The target is a DUF7674 family protein from the Telluria group, possibly a single domain of it.

Target sequence: MQFYRETRDRFPNILAETDKVHLKTWDLDDEDAYMWFHSLADMFNANMRESARLDDAGAVFDYMRDQFMIGCGEVRNCIDVSFVENLYWEVSPDRARPYWARMPDLLKKLYLGFHSKPPC

Starting minibinder sequence: SEEEERFKERLKAFINRYFEGLTEEEVEEVAELLVKMPKNKTYLDIFEKYEESDDDDDDDEDEEELEFFLVRFPYMLRLVKKLLKKVRKKKQ

This is the structural model for those sequences.
């Protein structure tokens, strides 16, 4: 999946941490790039709990918004279901608030479309 | 809790309905992993709604809801498959 490779090339600074989360969660070589984006959300959720990587999260959010606007249906579904839907899991409202404030409106709409209420 | 147990029983029913060749132990172990992800309850709520309303005259008005189902149902099947591989690998 080209979108998966491009995302990895764009954000090398978060790659090692995300891959650690991914291997611990799934314990398999991942042929399915969808589950990597789930792990990316899990990695950011853990960082949100520590108030870490806000600038990195913001950059990734902007990239995901841009890719959603120009991407095919498969890319849009991946961003919506694997990434955005899984964000803010077990993140308190106070810890979520700076990330939600930074989150582009398009991604907020995706999140609210599934969760019906904001994480903060 | 009783609510969590009912959620897990719904997950096991889903697995048994759409997957074959799993042992009872494998179904239990996959369900135990799935129950930890609360969004799976929302998925089941959506999927069960469509099972109950297969002849409902609301089809035209539910285009957005149908789209949510068509995107998320394959995702849930993919998730179950990956967790099953994880469960089976640990038993080597």
């Amino acid at each position: 999946m080209q979108f998966y490779r491009e995302t990895r090339d764009r954000f090398p600074n978060i790659l090692a941490e995300t891959d650690k989360v991914h291997l611990k969660t799934w314990d398999l070589d991942d042929e399915d790039a969808y589950m990597w984006f789930h792990s990316l959300a899990d990695m950011f959720n853990a960082n949100m709990r520590e108030s870490a990587r806000l600038d990195d999260a913001g950059a990734v959010f902007d990239y995901m918004r841009d890719q959603f606007m120009i991407g095919c249906g498969e890319v849009r579904n991946c961003i919506d279901v694997s990434f955005v839907e899984n964000l803010y899991w077990e993140v308190s409202p106070d810890r979520a608030r700076p990330y939600w404030a930074r989150m582009p409106d398009l991604l907020k709409k995706l999140y609210l479309g599934f969760h019906s209420k904001p994480p903060c | 809790s009783e609510e969590e147990e009912r959620f897990k029983e719904r997950l096991k029913a889903f697995i048994n309905r759409y997957f074959e060749g799993l042992t009872e132990e494998e179904v239990e172990e996959v369900a135990e992993l799935l129950v930890k992800m609360p969004k799976n309850k929302t998925y089941l709520d959506i999927f069960e709604k469509y099972e109950e309303s297969d002849d409902d005259d609301d089809d035209d008005e539910d285009e957005e809801e149908l789209e949510f189902f068509l995107v998320r149902f394959p995702y849930m099947l993919r998730l179950v498959k990956k967790l099953l591989k994880k469960v089976r690998k640990k038993k080597q």

Every structure and binding outcome here is a model's prediction, and none is measured in an experiment.

What happens when the binder has glutamate in place of Tyr43, in its third helix, and tyrosine in place of Leu79, in its fourth? Computed binding goes down sharply, and the starting design stays. Tyr43 originally hydrogen-bonds to target Glu85 and lies against Phe114, while Leu79 touches target Trp26. The candidate has no reliable placement, so repulsion between the new glutamate and Glu85 is only a possible cause.

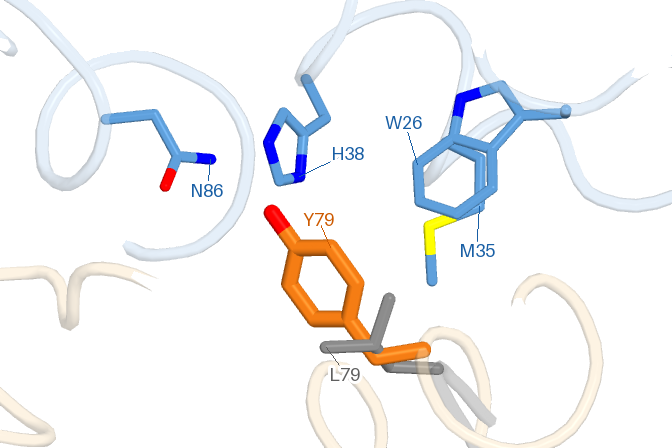
Tyrosine in place of Leu79, overlaid on the earlier pose near target Trp26, Met35, His38 and Asn86, with the old side chain gray, the new one orange and target residues blue. Each close-up shows one of several predicted models, with close polar atoms joined by dashes; the text counts only contacts that most of the models share.

How does the binder fare with alanine in place of Tyr43 and asparagine in place of Arg78, in the fourth helix? Computed binding goes far down, again without a trustworthy pose. Arg78 normally lies along target Tyr34 and Met35 and forms a salt bridge with Asp32. Shortening both side chains probably removes too much contact.

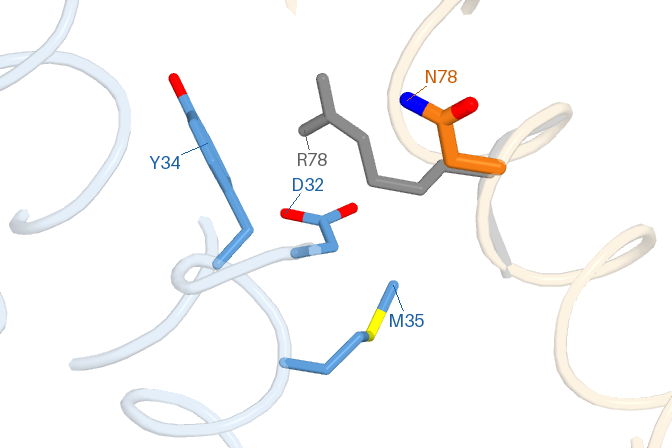
Asparagine in place of Arg78, overlaid on the earlier pose near target Asp32, Tyr34 and Met35.

What about asparagine in place of the binder's loop residue Lys39, with methionine in place of Leu79? Computed binding goes up greatly. Position 39 trades a salt bridge with target Glu85 for a hydrogen bond to that residue's backbone, keeping its contacts with Asn86 and Phe114. The flexible Met79 reaches target Met35 as well as Trp26, and binder Met37 now meets Trp26 too. Either mutation could supply the gain, and both are carried forward in the best design so far.

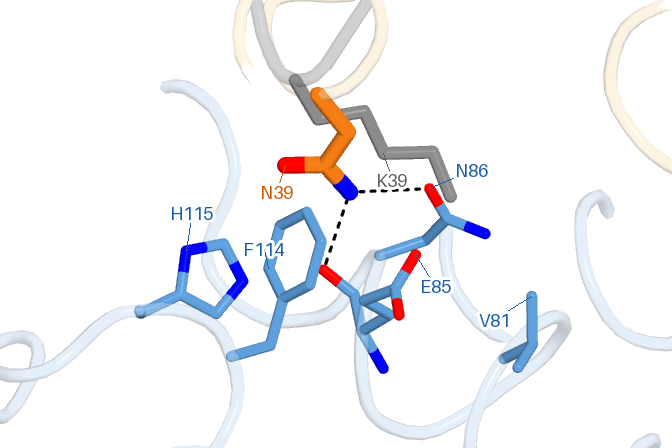
Asparagine in place of Lys39, beside target Glu85, Asn86 and Phe114.

What follows from histidine in place of the binder's Asn39 and arginine in place of Lys82, in the fourth helix? Computed binding goes down, and neither is kept. Histidine still meets target Asn86 and Phe114 but misses the Glu85 backbone, perhaps because its ring positions the hydrogen-bond donor differently. Arginine adds contact with target Met35 and retains the salt bridge to Asp32, but not the one to Asp30.

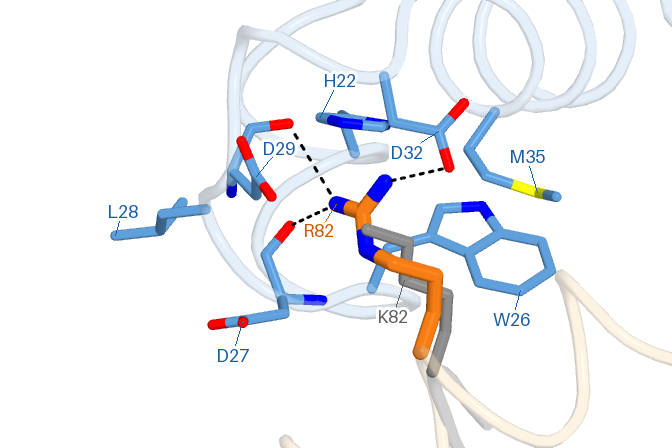
Arginine in place of Lys82, among target Trp26, Asp32 and Met35.

Suppose the binder takes glutamate in place of Arg17, in its first helix, and serine in place of Lys82? Computed binding goes up, and both mutations stay. Position 17 has no lasting target contact either way. Serine gives up the salt bridges to target Asp30 and Asp32 but still touches Trp26. Meanwhile binder Pro38 gains contact with target His38 and Asn86, and binder Tyr75 hydrogen-bonds to that same asparagine. The smaller side chain may let the binder settle more snugly.

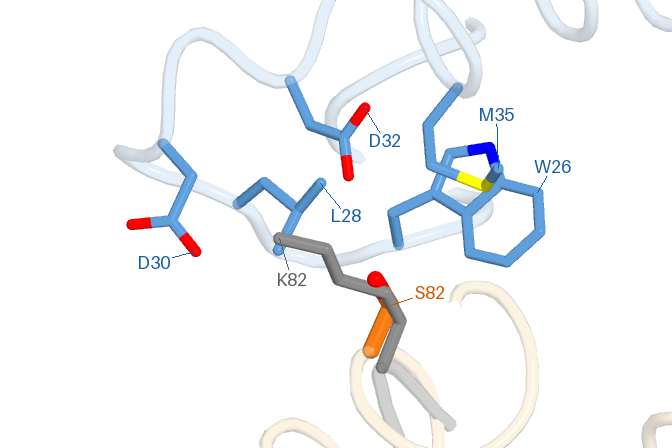
Serine in place of Lys82, near target Trp26, Asp30 and Asp32.

What does glutamine in place of both Arg78 and Met79 do for the binder? Computed binding goes down from the best design so far. Gln78 loses target Asp32 and Tyr34, holding only Met35, and binder Pro38 loses its new contacts. Gln79 still touches target Trp26 and Met35, but a polar amide probably suits these hydrophobic neighbours less than methionine does.

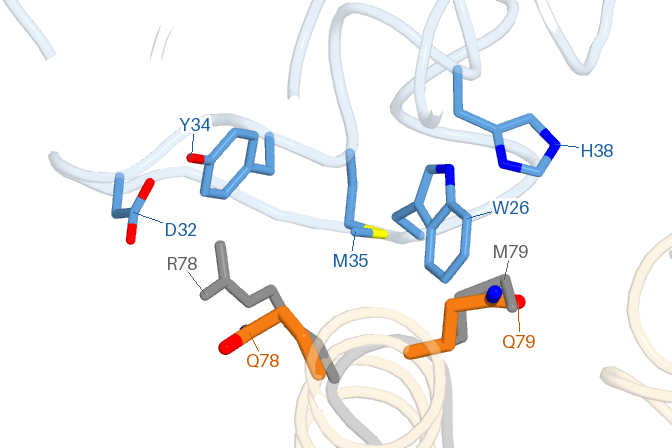
Glutamines in place of Arg78 and Met79, with target Trp26, Asp32, Tyr34 and Met35.

What if the binder has methionine in place of Lys36, in the second helix, and lysine in place of Arg72, in the fourth? Computed binding goes down steeply. Lys36 only grazes target Trp89, so position 72 is the likelier cause. Arginine's broad charged group bridges both Asp80 and Glu85 of the target while its side chain lies against Val81 and Phe114. Lysine keeps only Glu85 and Phe114, and binder Glu67 ends up near the like-charged Asp80.

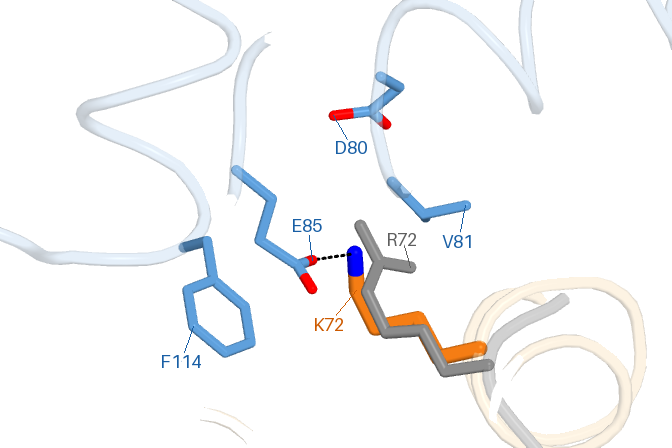
Lysine in place of Arg72, among target Asp80, Val81, Glu85 and Phe114.

How do glutamine in place of the binder's Asn39 and phenylalanine in place of its fourth-helix Tyr75 work out? Computed binding goes a long way down. The longer glutamine bonds to target His38 and Asn86 but misses the Glu85 backbone. Phenylalanine, lacking a hydroxyl, loses tyrosine's hydrogen bonds to target His38 and Asn86, and also leaves Met35. Both losses may contribute.

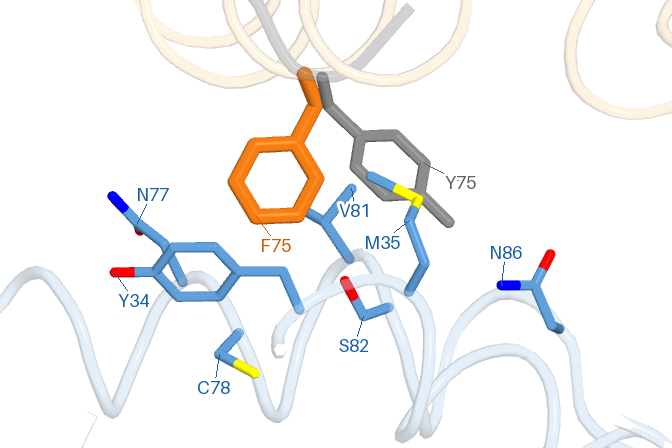
Phenylalanine in place of Tyr75, near target Tyr34, Met35, Val81, Ser82 and Asn86.

What comes of serine in place of Thr23, in a binder loop, and alanine in place of Val71, in the fourth helix? Computed binding goes up, making this candidate the best design so far. Neither residue at position 23 holds a contact with the target. Valine rests against target Asn77, whereas Ala71 hydrogen-bonds to it through its own backbone. Less bulk may allow a closer approach, though the two mutations are not separated.

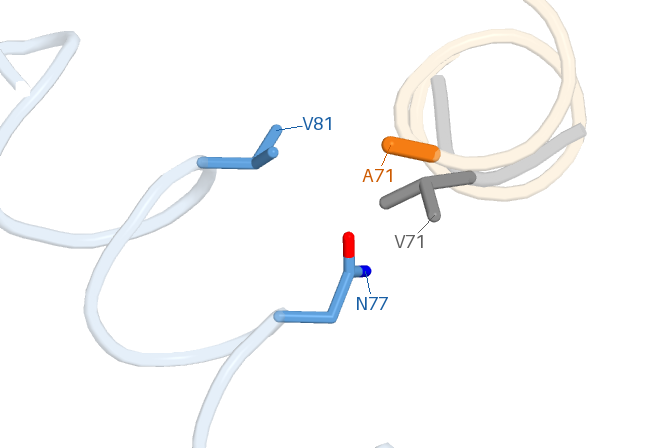
Alanine in place of Val71, beside target Asn77 and Val81.

And with glutamate in place of the binder's Lys36 and leucine in place of Arg78? Computed binding stays about level, so neither is adopted. Position 36 just brushes target Trp89 with either charge. Leucine loses the salt bridge to target Asp32 but preserves contact with Tyr34 and Met35, suggesting that hydrophobic cover matters more here than charge.

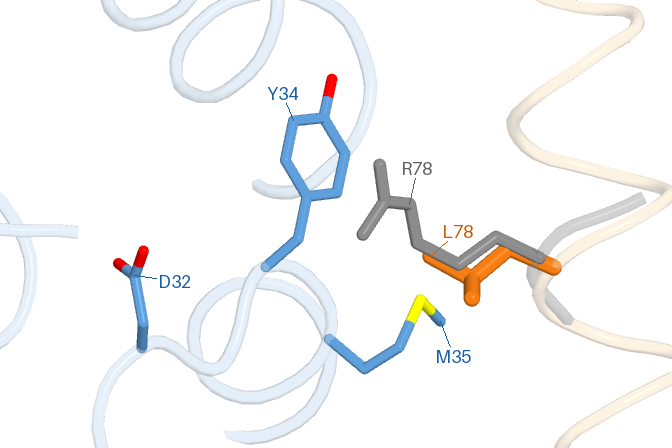
Leucine in place of Arg78, beside target Asp32, Tyr34 and Met35.

How does the binder respond to lysine in place of Asn39 and asparagine in place of Ser82? Computed binding goes down heavily. Lysine restores the salt bridge with target Glu85 at the expense of the backbone hydrogen bond. Asn82 leaves target Trp26 for Leu28 and a hydrogen bond to Asp32. The new polar contacts apparently do not repay those given up.

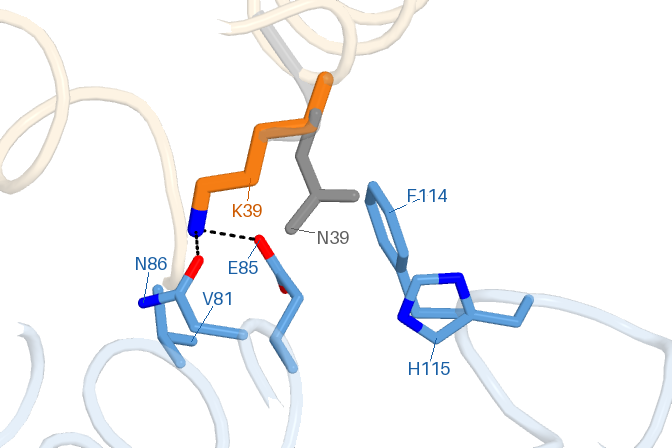
Lysine in place of Asn39, near target Glu85, Asn86 and Phe114.

What is the effect of tyrosine in place of Phe68 and leucine in place of Lys86, both in the binder's fourth helix? Computed binding goes far down. Tyr68 bonds to the backbone of target Gly113 but loses phenylalanine's contact with Phe114. Lys86 lies along target Thr25, Trp26 and Asp27 and hydrogen-bonds to the Lys24 and Thr25 backbone. Leucine, with no side-chain donor, scarcely reaches Thr25.

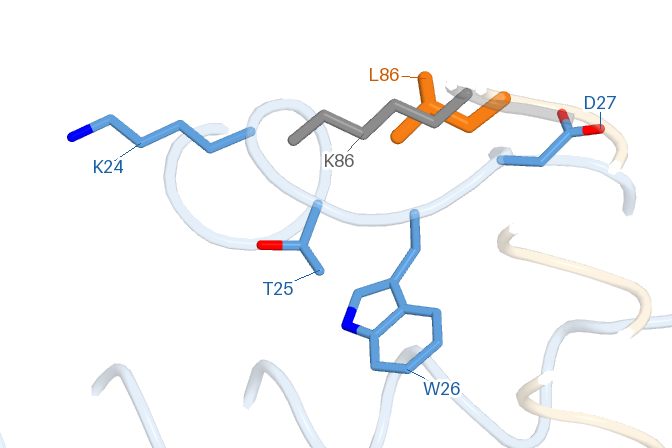
Leucine in place of Lys86, beside target Lys24, Thr25, Trp26 and Asp27.

What about a binder with lysine in place of Tyr43 and methionine in place of Lys86? Computed binding goes down. Lys43 replaces the hydrogen bond to target Glu85 with a salt bridge and still touches Phe114. Met86 lies against target Trp26 and Asp27 but makes neither backbone hydrogen bond. Binder Asn39 and Tyr75 also lose their bonds to target Asn86, so the cost may be spread across the interface.

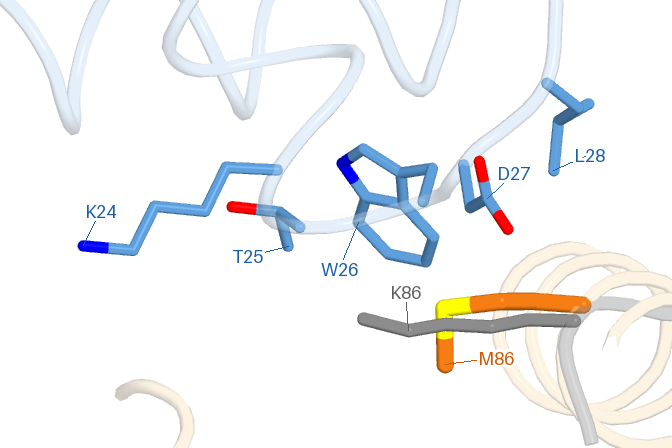
Methionine in place of Lys86, near target Lys24, Thr25, Trp26 and Asp27.

Where do leucine in place of Tyr43 and alanine in place of Arg78 leave the binder? Computed binding goes down sharply, and no dependable pose emerges. Leucine cannot offer tyrosine's hydrogen bond to target Glu85, and alanine is probably too short to cover Tyr34 and Met35, but there are no contacts to confirm this explanation.

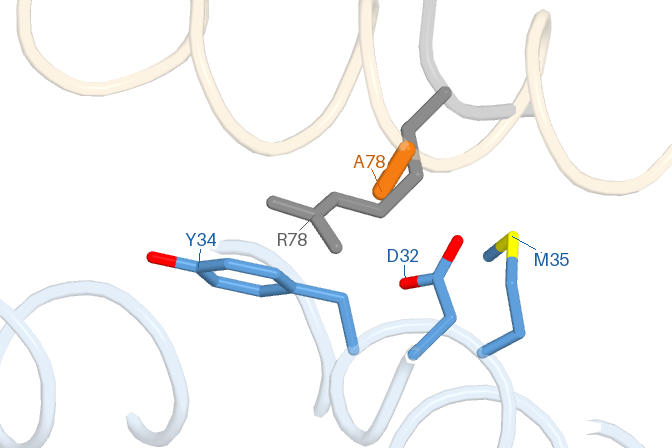
Alanine in place of Arg78, with target Asp32, Tyr34 and Met35.

What if leucine in place of Tyr43 comes with valine in place of Ile46, also in the binder's third helix? Here too computed binding goes far down. Leu43 touches target Phe114 but makes no bond to Glu85, while Val46 loses isoleucine's faint contact with Phe114. Binder Arg78 also loses packing against target Asp32 and Met35. Since Ile46 contributes little contact, losing the tyrosine seems the larger cost.

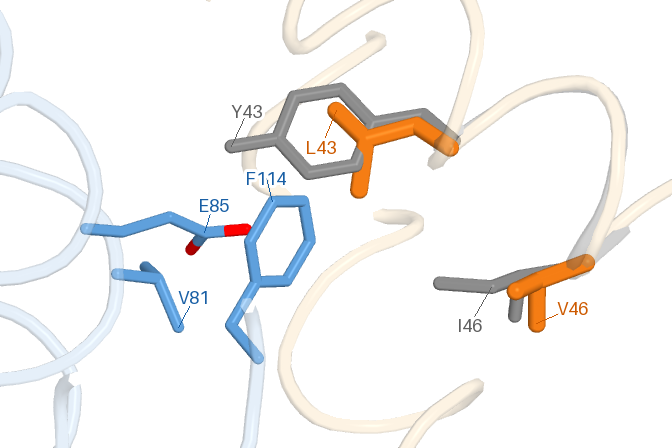
Leucine in place of Tyr43 and valine in place of Ile46, near target Val81, Glu85 and Phe114.

How does leucine in place of Arg78 fare alongside glutamine in place of Lys85, in the same binder helix? Computed binding is essentially unchanged, and the best design so far stands. Either residue at position 85 only skims target Leu28. Leu78 again covers target Tyr34 and Met35, strengthening the inference that the Asp32 salt bridge is dispensable.

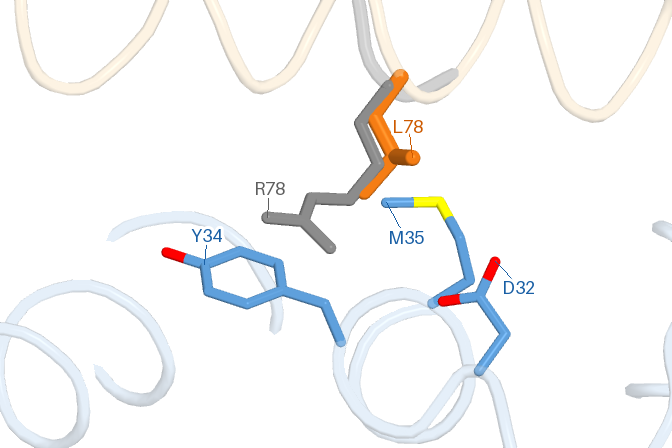
Leucine in place of Arg78, near target Asp32, Tyr34 and Met35.

What happens with phenylalanine in place of the binder's Tyr43 and tryptophan in place of Phe68? Computed binding goes down by a wide margin. Phe43 makes no stable target contact, while Trp68 touches target Phe114 and takes over the hydrogen bond to Glu85. Binder Asn39 and Ala71 lose their bonds to target Asn86 and Asn77, respectively. The larger ring may disturb the fit, or the missing hydroxyl may leave position 43 unanchored.

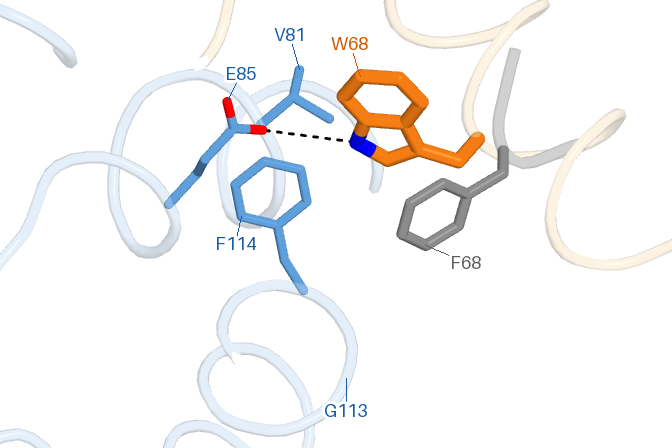
Tryptophan in place of Phe68, near target Glu85, Gly113 and Phe114.

What do aspartate in place of Ser82 and glutamine in place of Leu83 bring to the binder's fourth helix? Computed binding goes steeply down. Asp82 still touches target Trp26 and bonds to the Asp27 backbone, but brings a negative charge to an acidic loop. Gln83 exchanges leucine's contact with target Trp26 for a bond to the Thr25 backbone. Repulsion and lost hydrophobic contact plausibly outweigh the added bonds.

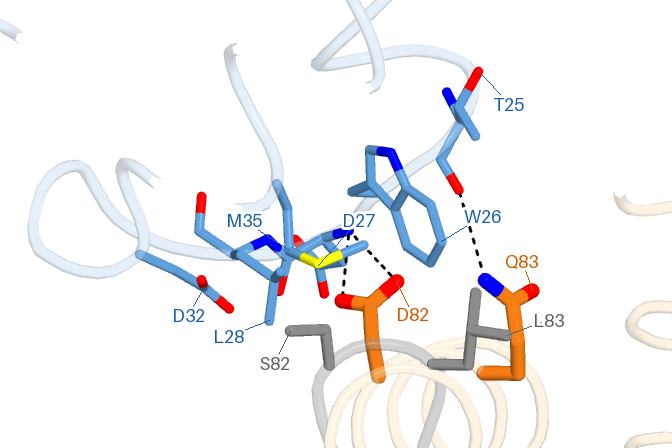
Aspartate in place of Ser82 and glutamine in place of Leu83, near target Thr25, Trp26 and Asp27.

How does the binder do with phenylalanine in place of Tyr75 and arginine in place of Lys86? Computed binding goes down. Phe75 keeps the ring contacts but cannot hydrogen-bond to target His38 or Asn86. Arg86 retains only the bond to the target's Lys24 backbone, losing Thr25, Trp26 and Asp27. Binder Arg72 also loses its salt bridge to target Asp80, so no single loss clearly explains the decline.

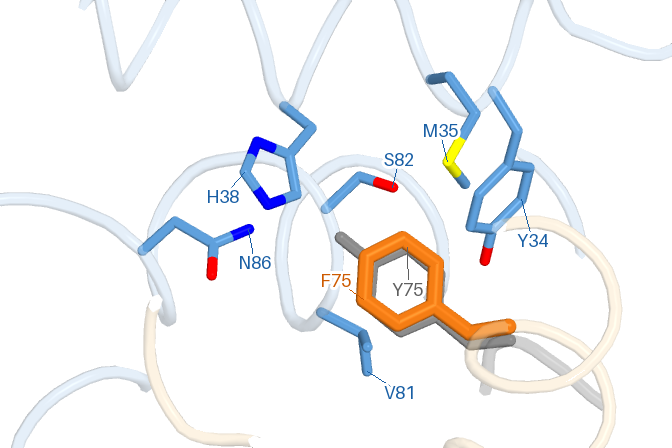
Phenylalanine in place of Tyr75, among target Tyr34, Met35, His38, Val81, Ser82 and Asn86.

The best design overall carries Glu17, Ser23, Asn39, Ala71, Met79 and Ser82. Its computed binding is far above that of the starting design, and its interface is predicted with confidence.

Final sequence: SEEEERFKERLKAFINEYFEGLSEEEVEEVAELLVKMPNNKTYLDIFEKYEESDDDDDDDEDEEELEFFLARFPYMLRMVKSLLKKVRKKKQ

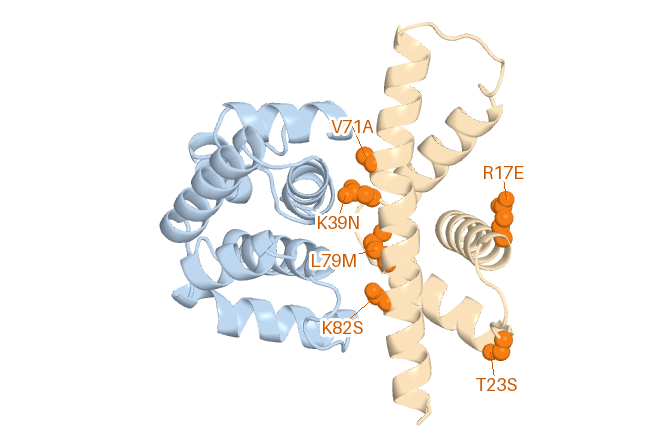
The final complex, with the target pale blue, the binder pale orange and side chains that differ from the start as orange spheres.

Because every candidate pairs two mutations, preferences at single positions remain inferences. Around target Glu85, Asn86 and Phe114, the predictions favor side chains that combine packing with well-placed polar groups. These are the binder's Asn39 for the backbone hydrogen bond, Tyr43 for its ring and hydroxyl, Arg72 for its two salt bridges, and Tyr75 for its bonds to target His38 and Asn86, with binder Phe68 resting on Phe114.

Around target Trp26, Tyr34 and Met35, they favor hydrophobic cover from binder Met79, Leu83 and either arginine or leucine at 78. Binder Lys86 supplies hydrogen bonds to the target backbone nearby, and small side chains seem to suit binder positions 71 and 82.

The predictions disfavor replacing either binder tyrosine, Asn39, Arg72 or Lys86, putting short or amide side chains at 78, and placing glutamine or a negative charge against target Trp26 and its acidic loop. A new salt bridge or hydrogen bond is no assurance of better computed binding when it displaces a contact that already fits.